# Antibody Fv design against an ABM domain-containing protein

The target is an ABM domain-containing protein from Actinomycetota.

Target sequence: MPIARVMTREGDPQELERQYRVVAGRMNEQPLADGLVAHIALKRPNGIQVINVWESLEQSQAAFERPEFQEALREAGMSPSEIQPEDVEVMNVRTG

Starting Fv, numbered sequentially along each chain: VH: QVQLQQWGAGLLKPSETLSLTCGVYGESISRRFWSWVRQPPGKRLEWIGEIDPNVSNLYHPSLKSRVTISLDMSKNQFSLNLTSVTAADTAVYFCARLVYGGSPHFDPWGQGTLVTVSS VL: DIQMTQSPSFVSASVGDRVTITCRASQGIKNELAWYQQKPGKAPKLVIYAADKLQSGVPSRFSGSGSGTEFTLTISSLQPEDFATYYCQHHYYTASFGQGTKLEIK

Predicted complex (target, then binder):
Amino acid sequence: MPIARVMTREGDPQELERQYRVVAGRMNEQPLADGLVAHIALKRPNGIQVINVWESLEQSQAAFERPEFQEALREAGMSPSEIQPEDVEVMNVRTG
Amino acid sequence: QVQLQQWGAGLLKPSETLSLTCGVYGESISRRFWSWVRQPPGKRLEWIGEIDPNVSNLYHPSLKSRVTISLDMSKNQFSLNLTSVTAADTAVYFCARLVYGGSPHFDPWGQGTLVTVSS
Amino acid sequence: DIQMTQSPSFVSASVGDRVTITCRASQGIKNELAWYQQKPGKAPKLVIYAADKLQSGVPSRFSGSGSGTEFTLTISSLQPEDFATYYCQHHYYTASFGQGTKLEIK
Repeated sequence: MPIARVMTREGDPQELERQYRVVAGRMNEQPLADGLVAHIALKRPNGIQVINVWESLEQSQAAFERPEFQEALREAGMSPSEIQPEDVEVMNVRTG
Repeated sequence: QVQLQQWGAGLLKPSETLSLTCGVYGESISRRFWSWVRQPPGKRLEWIGEIDPNVSNLYHPSLKSRVTISLDMSKNQFSLNLTSVTAADTAVYFCARLVYGGSPHFDPWGQGTLVTVSS
Repeated sequence: DIQMTQSPSFVSASVGDRVTITCRASQGIKNELAWYQQKPGKAPKLVIYAADKLQSGVPSRFSGSGSGTEFTLTISSLQPEDFATYYCQHHYYTASFGQGTKLEIK
């Protein structure tokens, strides 16, 4: 069953974007995680929102636990505890 | 080994558009960030901006209104366009790969292209 | 914008000397600092990234240290081929470079 992992972060938009770009840049150097269906990063007035669609919750948890991802968080100046995702059932995914 | 080769016109008149291209060999441009950096004669290096296939572009604030960095995935190339040039845009222009491992840094660099804007 | 200030602007030293170049950032940049060597007419070459990590193929006499706002590049035993200009660079969101330190070998 597909699941969306939604992370909403509020704060200084430029610092949050900087952190996102560090993590994304580091992760772009790695193979895509198994089961990732879609990755969407949104600029919001008071922060950012990241939506990852996964084939399963197990794959999402495995991706979060990857040493490379944990290191990317550290490189961006984030701790794992700052990642407070909401897991939401997906009704539909349609791409162009 | 990844190598960058760059080309484009090196002599411009004021108000023209600077256009440079960087070819990437030994790696797909789809998995990396790519950047342009310039160096006016005898002065420090100045970062222009960066591009990635998926993340929005980031440009130096003083150049943002005049600069466009673009990818051509089919040719494995990326380019720099800088509009409305003046003599202040005279510099050696370098393309570079932006690597994020550990911290963001540039490696390797292209060979450089001297662009002269006549006064 | 984060300003990068290097000191000294010039160093004149002998082969075998220990040379230290300092880079100061106007705001904290954590460890997002790199050092480059540039010889006349050439593209810059990466020496150190992440403040203290030595790039592959760079001699071990080069080392980097620092975090936050103050960083150093050290050459422990200067060699003739180390004549060059050295630049520090941050990429804390955007990127900028120091003004450079020209190292001349006596």

All structures here are modeled, so every effect on binding is a prediction, not a measurement.

## The heavy CDR-H2 loop

Heavy Asp52Ser scores above the starting design and becomes the reference. Asp52 hydrogen-bonds to target Asn28, whereas the serine makes no steady contact in this model. Instead, the backbones of heavy Ser30 and Arg31 bond to Asn28, and Arg31 also reaches the backbone of target Gln30 in the adjoining loop. A smaller, neutral residue may let CDR-H1 settle against this end of the target helix.

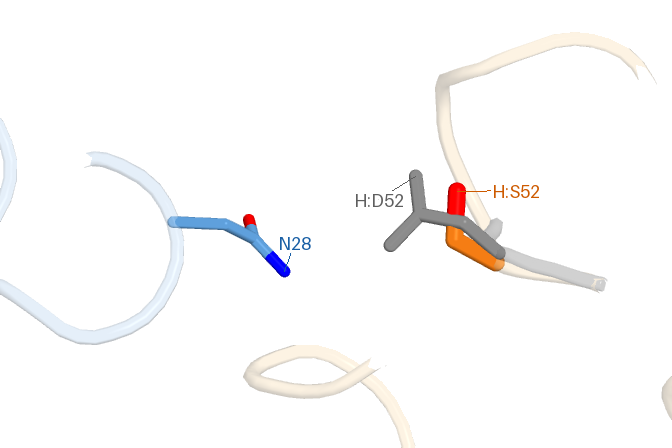
Heavy Asp52Ser beside target Asn28, with the old side chain in gray, the new one in orange and target residues in blue. Each close-up shows one of several predicted models, with close polar atoms joined by dashes; only those that persist from model to model count as bonds in the text.

Heavy Val55Phe scores above that reference and replaces it. The valine rests on target Arg21, while the ring lies further along the helix, on Ala24 and Asn28. Alanine's short side chain leaves room for a broad hydrophobic group, which plausibly explains the gain. Heavy Arg31 also meets target Pro31, although several other CDR-H1 contacts lapse.

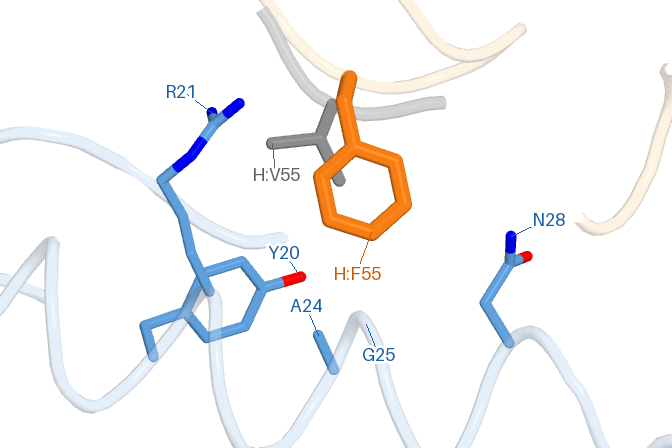
Heavy Val55Phe with target Tyr20, Arg21, Ala24, Gly25 and Asn28.

A variant combining heavy Arg32His, Phe55Val, Ser56Asp and Asn57Pro scores level with the reference and is not kept. His32 lies against target Glu29 as the arginine does, and Val55 returns to Arg21. Asp56 adds a salt bridge to Lys43 on a target strand, while position 57 has no steady contact in either form. The other mutations may offset the loss of the ring, but their effects cannot be separated.

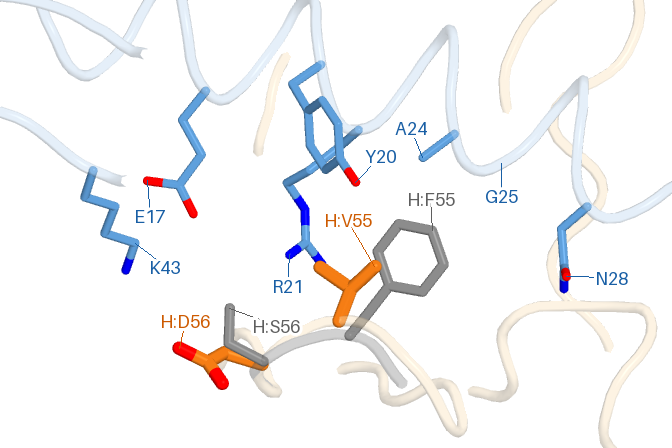
Heavy Phe55Val and Ser56Asp with target Glu17, Tyr20, Arg21, Ala24, Gly25, Asn28 and Lys43.

## Around target Glu29

Heavy Gly101Lys, in CDR-H3, scores about the same, so the glycine stays. Its backbone hydrogen bond to target Glu29 gives way to lysine packing against Arg26, which heavy Tyr100 now touches too. That brings two positive charges close together, and repulsion may cancel what the packing offers.

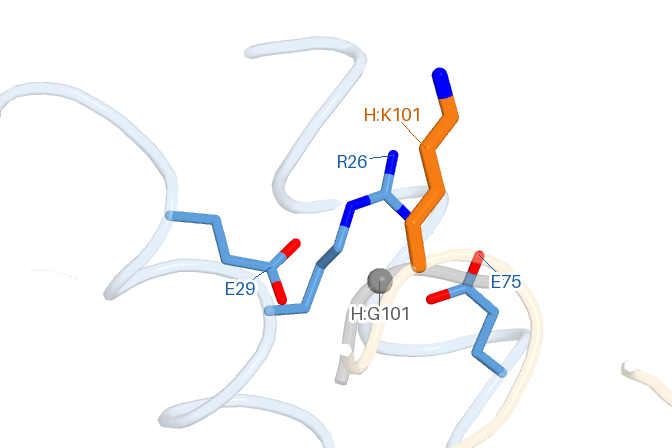
Heavy Gly101Lys with target Arg26, Glu29 and Glu75.

With heavy Arg32Asn in CDR-H1, the design scores below the reference. Arginine lies against target Glu29, but asparagine only grazes Glu29 and Asn28. Since histidine preserves the contact, the shortfall probably reflects too little side-chain surface against the glutamate.

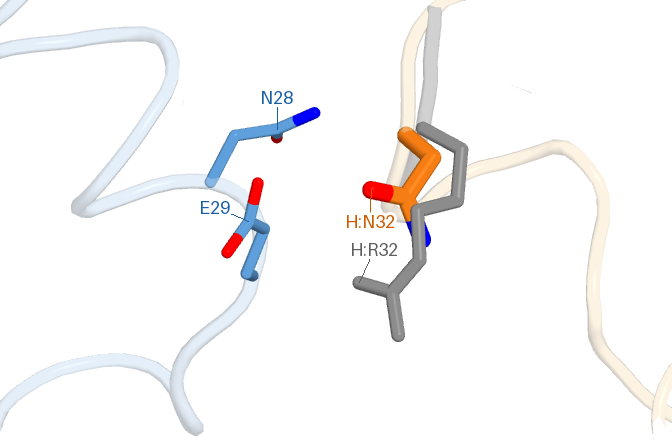
Heavy Arg32Asn with target Asn28 and Glu29.

## The surface around target Glu17 and Arg21

Light Tyr93Met, in CDR-L3, scores far below the reference. Methionine covers the same target residues, Gln14, Glu17, Arg18 and Arg21, but cannot supply tyrosine's hydrogen bond to Glu17. Across the interface, heavy Arg31 and Tyr100 lose their backbone bonds to target Asn28 and Glu29, though some other contacts form. A rigid ring with a hydroxyl seems to position the Fv in a way that a flexible, nonpolar chain does not.

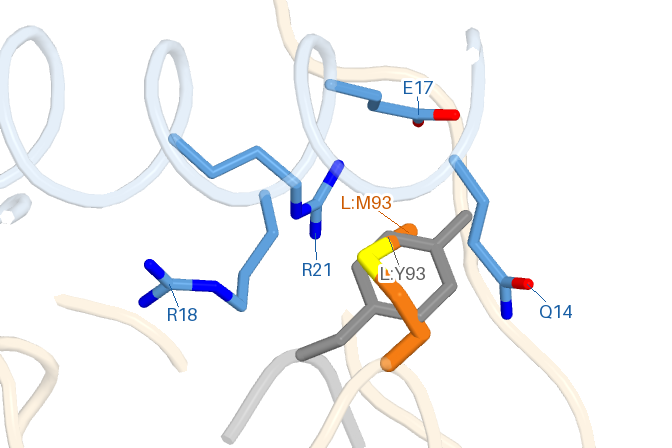
Light Tyr93Met with target Gln14, Glu17, Arg18 and Arg21.

On its own, heavy Ser56Asp scores on a par with the reference and is not adopted. It retains the backbone hydrogen bond to target Arg21 and adds salt bridges to Arg21 and Lys43. The charges match, but pulling charged groups out of water has a cost, which may consume the benefit.

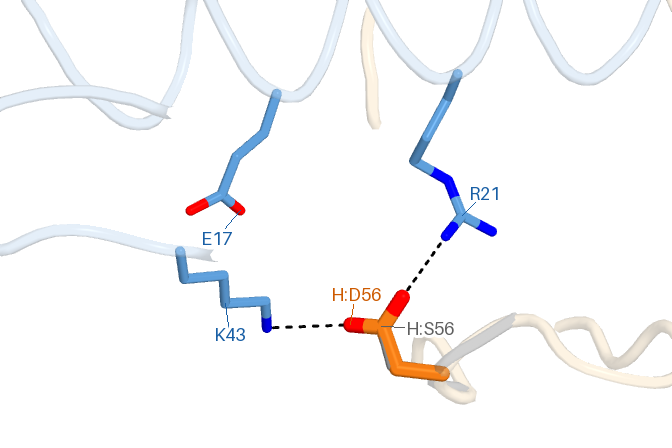
Heavy Ser56Asp with target Glu17, Arg21 and Lys43.

Together, heavy Arg32His, Asn54Gly, Ser56Asp and Gly101Lys score above the reference, and all four carry forward. His32 stays on target Glu29. Asp56 pairs with Arg21 and Lys43, despite sitting near the negative Glu17. Lys101 lies against the like-charged Arg26, this time keeping the backbone bond to Glu29. Nearby, heavy Phe33 gains packing on target Arg21 and Gly25, and heavy Phe55 trades Asn28 for Tyr20.

Position 54 has no steady contact before or after, though glycine could ease the turn of CDR-H2. Ser56Asp and Gly101Lys are each neutral alone and the other two are never isolated, so the gain belongs to the set.

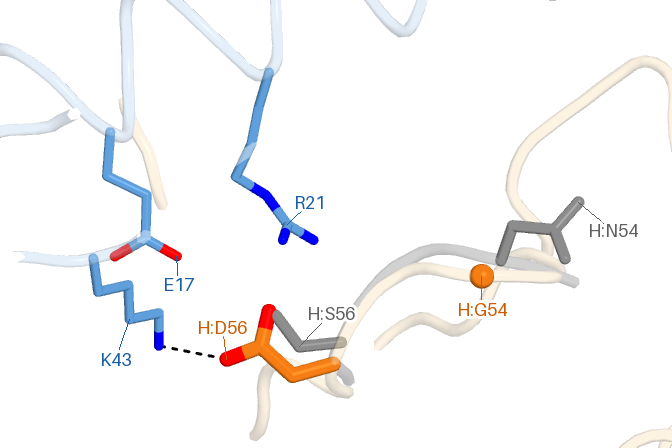
Heavy Ser56Asp and Asn54Gly with target Glu17, Arg21 and Lys43.

## The CDR-H3 tip and the charged rim

Heavy Gly102Thr scores below the new reference. Both residues bond through their backbone to Glu75, on another target helix, so the added side chain brings no new contact. Light Tyr93 meanwhile leaves target Glu17 and bonds to Glu15. The loop may need glycine's small size or backbone freedom to hold the Fv in register.

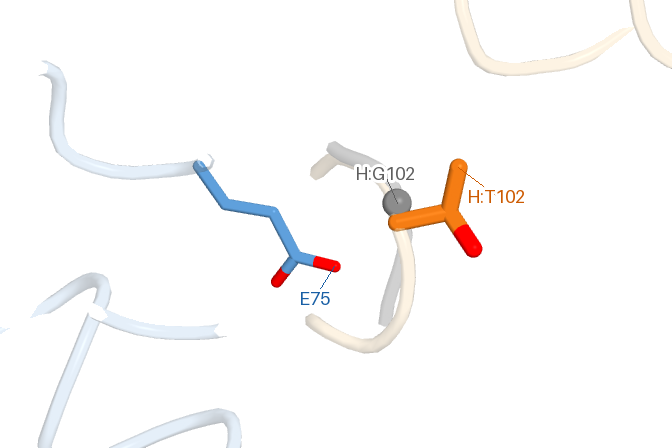
Heavy Gly102Thr beside target Glu75.

Replacing the aspartate through heavy Asp56Val leaves the score essentially unchanged, and Asp56 is retained. Valine gives up the salt bridges to target Arg21 and Lys43, but escapes the repulsion from Glu17 and restores the backbone bond to Arg21. With serine, aspartate and valine performing alike in single swaps, those bridges appear to add little overall.

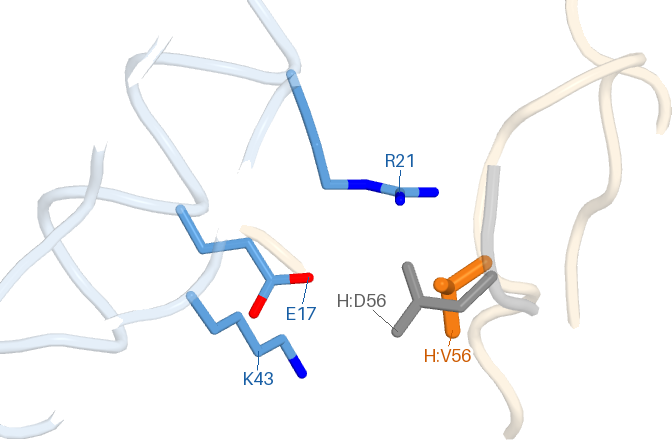
Heavy Asp56Val with target Glu17, Arg21 and Lys43.

Light Glu32Met, in CDR-L1, also scores even with the reference and is left out. The salt bridge to target Arg18 disappears, and methionine only brushes Arg18, Val22 and Glu75. Light Tyr93 loses some packing as well. The contacts do not explain why these losses are tolerated.

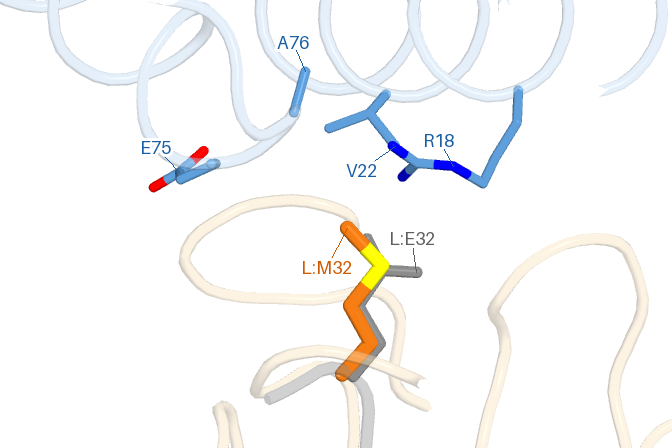
Light Glu32Met with target Arg18, Val22, Glu75 and Ala76.

The heavy Gly102Trp variant scores below the reference. Tryptophan keeps the backbone bond to target Glu75 and adds packing on Glu71, but heavy Phe33 comes off target Gly25 and heavy Phe55 off Tyr20. As with threonine, light Tyr93 picks up a bond to target Glu15. Two very different side chains thus cause a similar shift, suggesting that glycine itself suits this position.

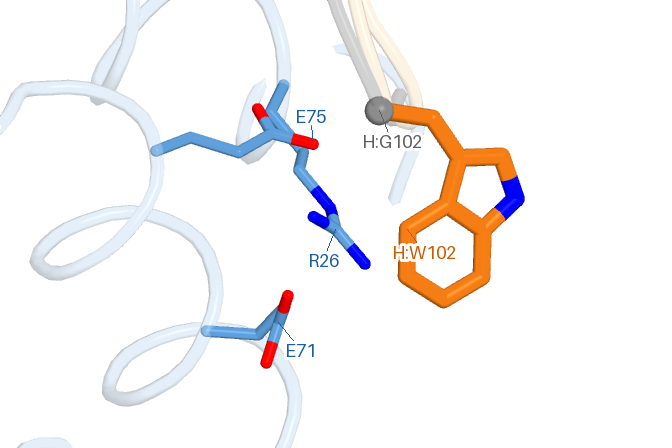
Heavy Gly102Trp with target Arg26, Glu71 and Glu75.

Reversing a CDR-L1 charge with light Lys30Asp scores neither above nor below the reference, so lysine remains. The mutation removes a positive charge close to target Arg18, yet the short aspartate hardly reaches that arginine and forms no salt bridge. Elsewhere, heavy Ser52 loses a hydrogen bond that it makes to target Asn28 in the current reference, and heavy Asp56 loses its bridge to Arg21. The original repulsion may be mild, or these losses may mask its relief.

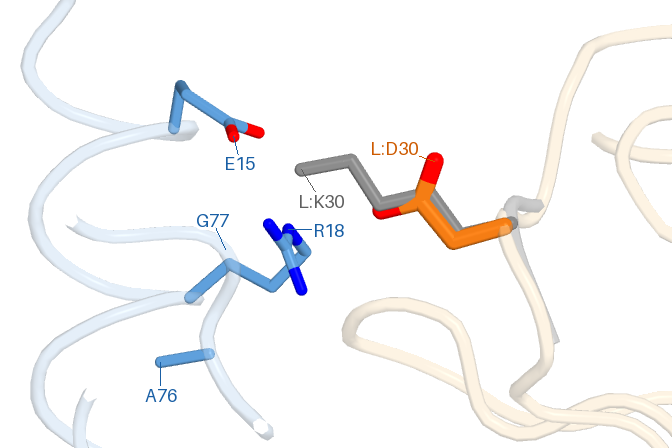
Light Lys30Asp with target Glu15, Arg18, Ala76 and Gly77.

## Both chains along the main helix

The combination of heavy Glu50Arg, Phe55Tyr and Asp56Gly with light Glu32Asp scores far below the reference. Modeling finds no reliable placement, so only the old contacts can be read. Heavy Glu50 and Asp56 both pair with target Arg21, heavy Phe55 covers Tyr20 and Ala24, and light Glu32 pairs with Arg18. Putting an arginine opposite Arg21 while removing both of its acidic partners is a plausible cause, but no single mutation can be blamed.

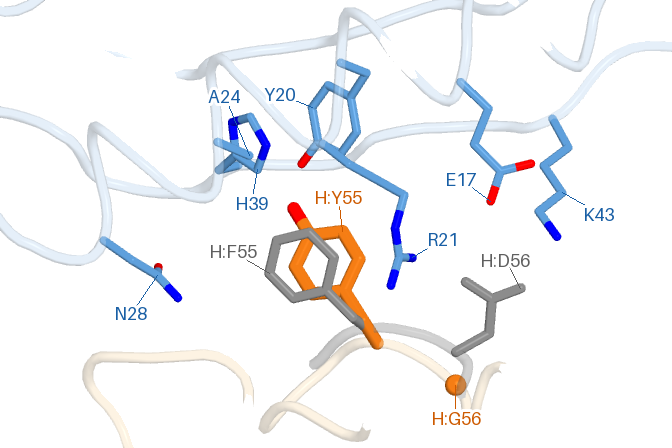
Heavy Phe55Tyr and Asp56Gly, with the variant laid onto the reference pose, near target Glu17, Tyr20, Arg21, Ala24, Asn28, His39 and Lys43.

Heavy His32Lys, Asp56His and Tyr100Asp, joined by light Tyr93His, likewise score far below the reference, with the binding pose uncertain. The mutations replace heavy His32 at target Glu29, heavy Asp56 at Arg21 and Lys43, and two broadly packed tyrosines. Heavy Tyr100 spans target Arg21, Val22, Gly25 and Arg26, a surface that a short, charged aspartate is unlikely to cover. Losing light Tyr93 may also contribute, given the methionine result, though the individual effects are unresolved.

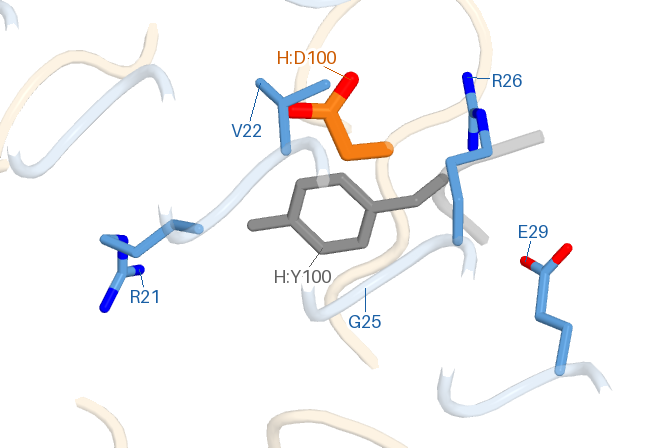
Heavy Tyr100Asp with target Arg21, Val22, Gly25, Arg26 and Glu29.

## The resulting interface

The best design is the standing reference, carrying heavy Arg32His, Asp52Ser, Asn54Gly, Val55Phe, Ser56Asp and Gly101Lys with an unchanged light chain. It scores far above the start, and its interface is predicted with confidence.

Final sequences: VH: QVQLQQWGAGLLKPSETLSLTCGVYGESISRHFWSWVRQPPGKRLEWIGEISPGFDNLYHPSLKSRVTISLDMSKNQFSLNLTSVTAADTAVYFCARLVYKGSPHFDPWGQGTLVTVSS VL: DIQMTQSPSFVSASVGDRVTITCRASQGIKNELAWYQQKPGKAPKLVIYAADKLQSGVPSRFSGSGSGTEFTLTISSLQPEDFATYYCQHHYYTASFGQGTKLEIK

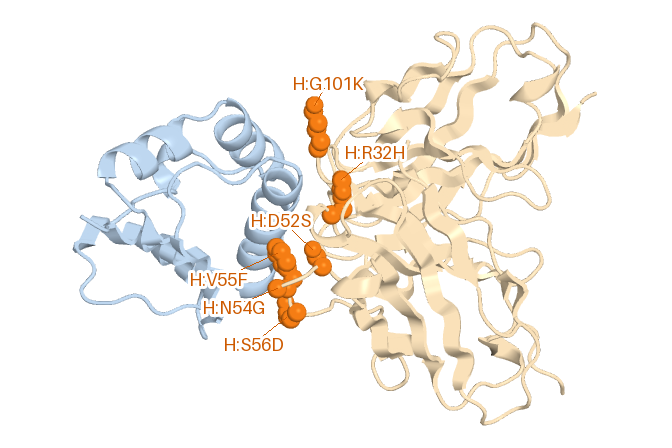
The whole final complex, with the target in pale blue, the binder in pale orange and side chains that differ from the start as orange spheres.

The predictions favor aromatic coverage of the target helix from Gln14 to Glu29. Light position 93 prefers tyrosine, packed along the helix and bonded to target Glu17, and heavy 55 prefers phenylalanine over target Ala24. Heavy Phe33, Leu58 and Tyr100 and light Tyr92 complete the packing, while heavy Glu50 pairs with target Arg21. None of those five is tested alone, so the case for keeping them rests mainly on their modeled contacts.

Around this core, the models favor a small, neutral serine at heavy 52, arginine or histidine at heavy 32 to cover target Glu29, and glycine at heavy 102 beside target Glu75. Heavy Gly54 and Lys101 are supported only as part of their set. Heavy 56 and light 30 and 32 tolerate changes of charge, so extra salt bridges there promise little predicted affinity. The predictions argue against replacing the light Tyr93 ring, shortening heavy 32 to asparagine, adding bulk at heavy 102, or changing several of the residues around target Arg21 at once in ways that strip its acidic or aromatic partners.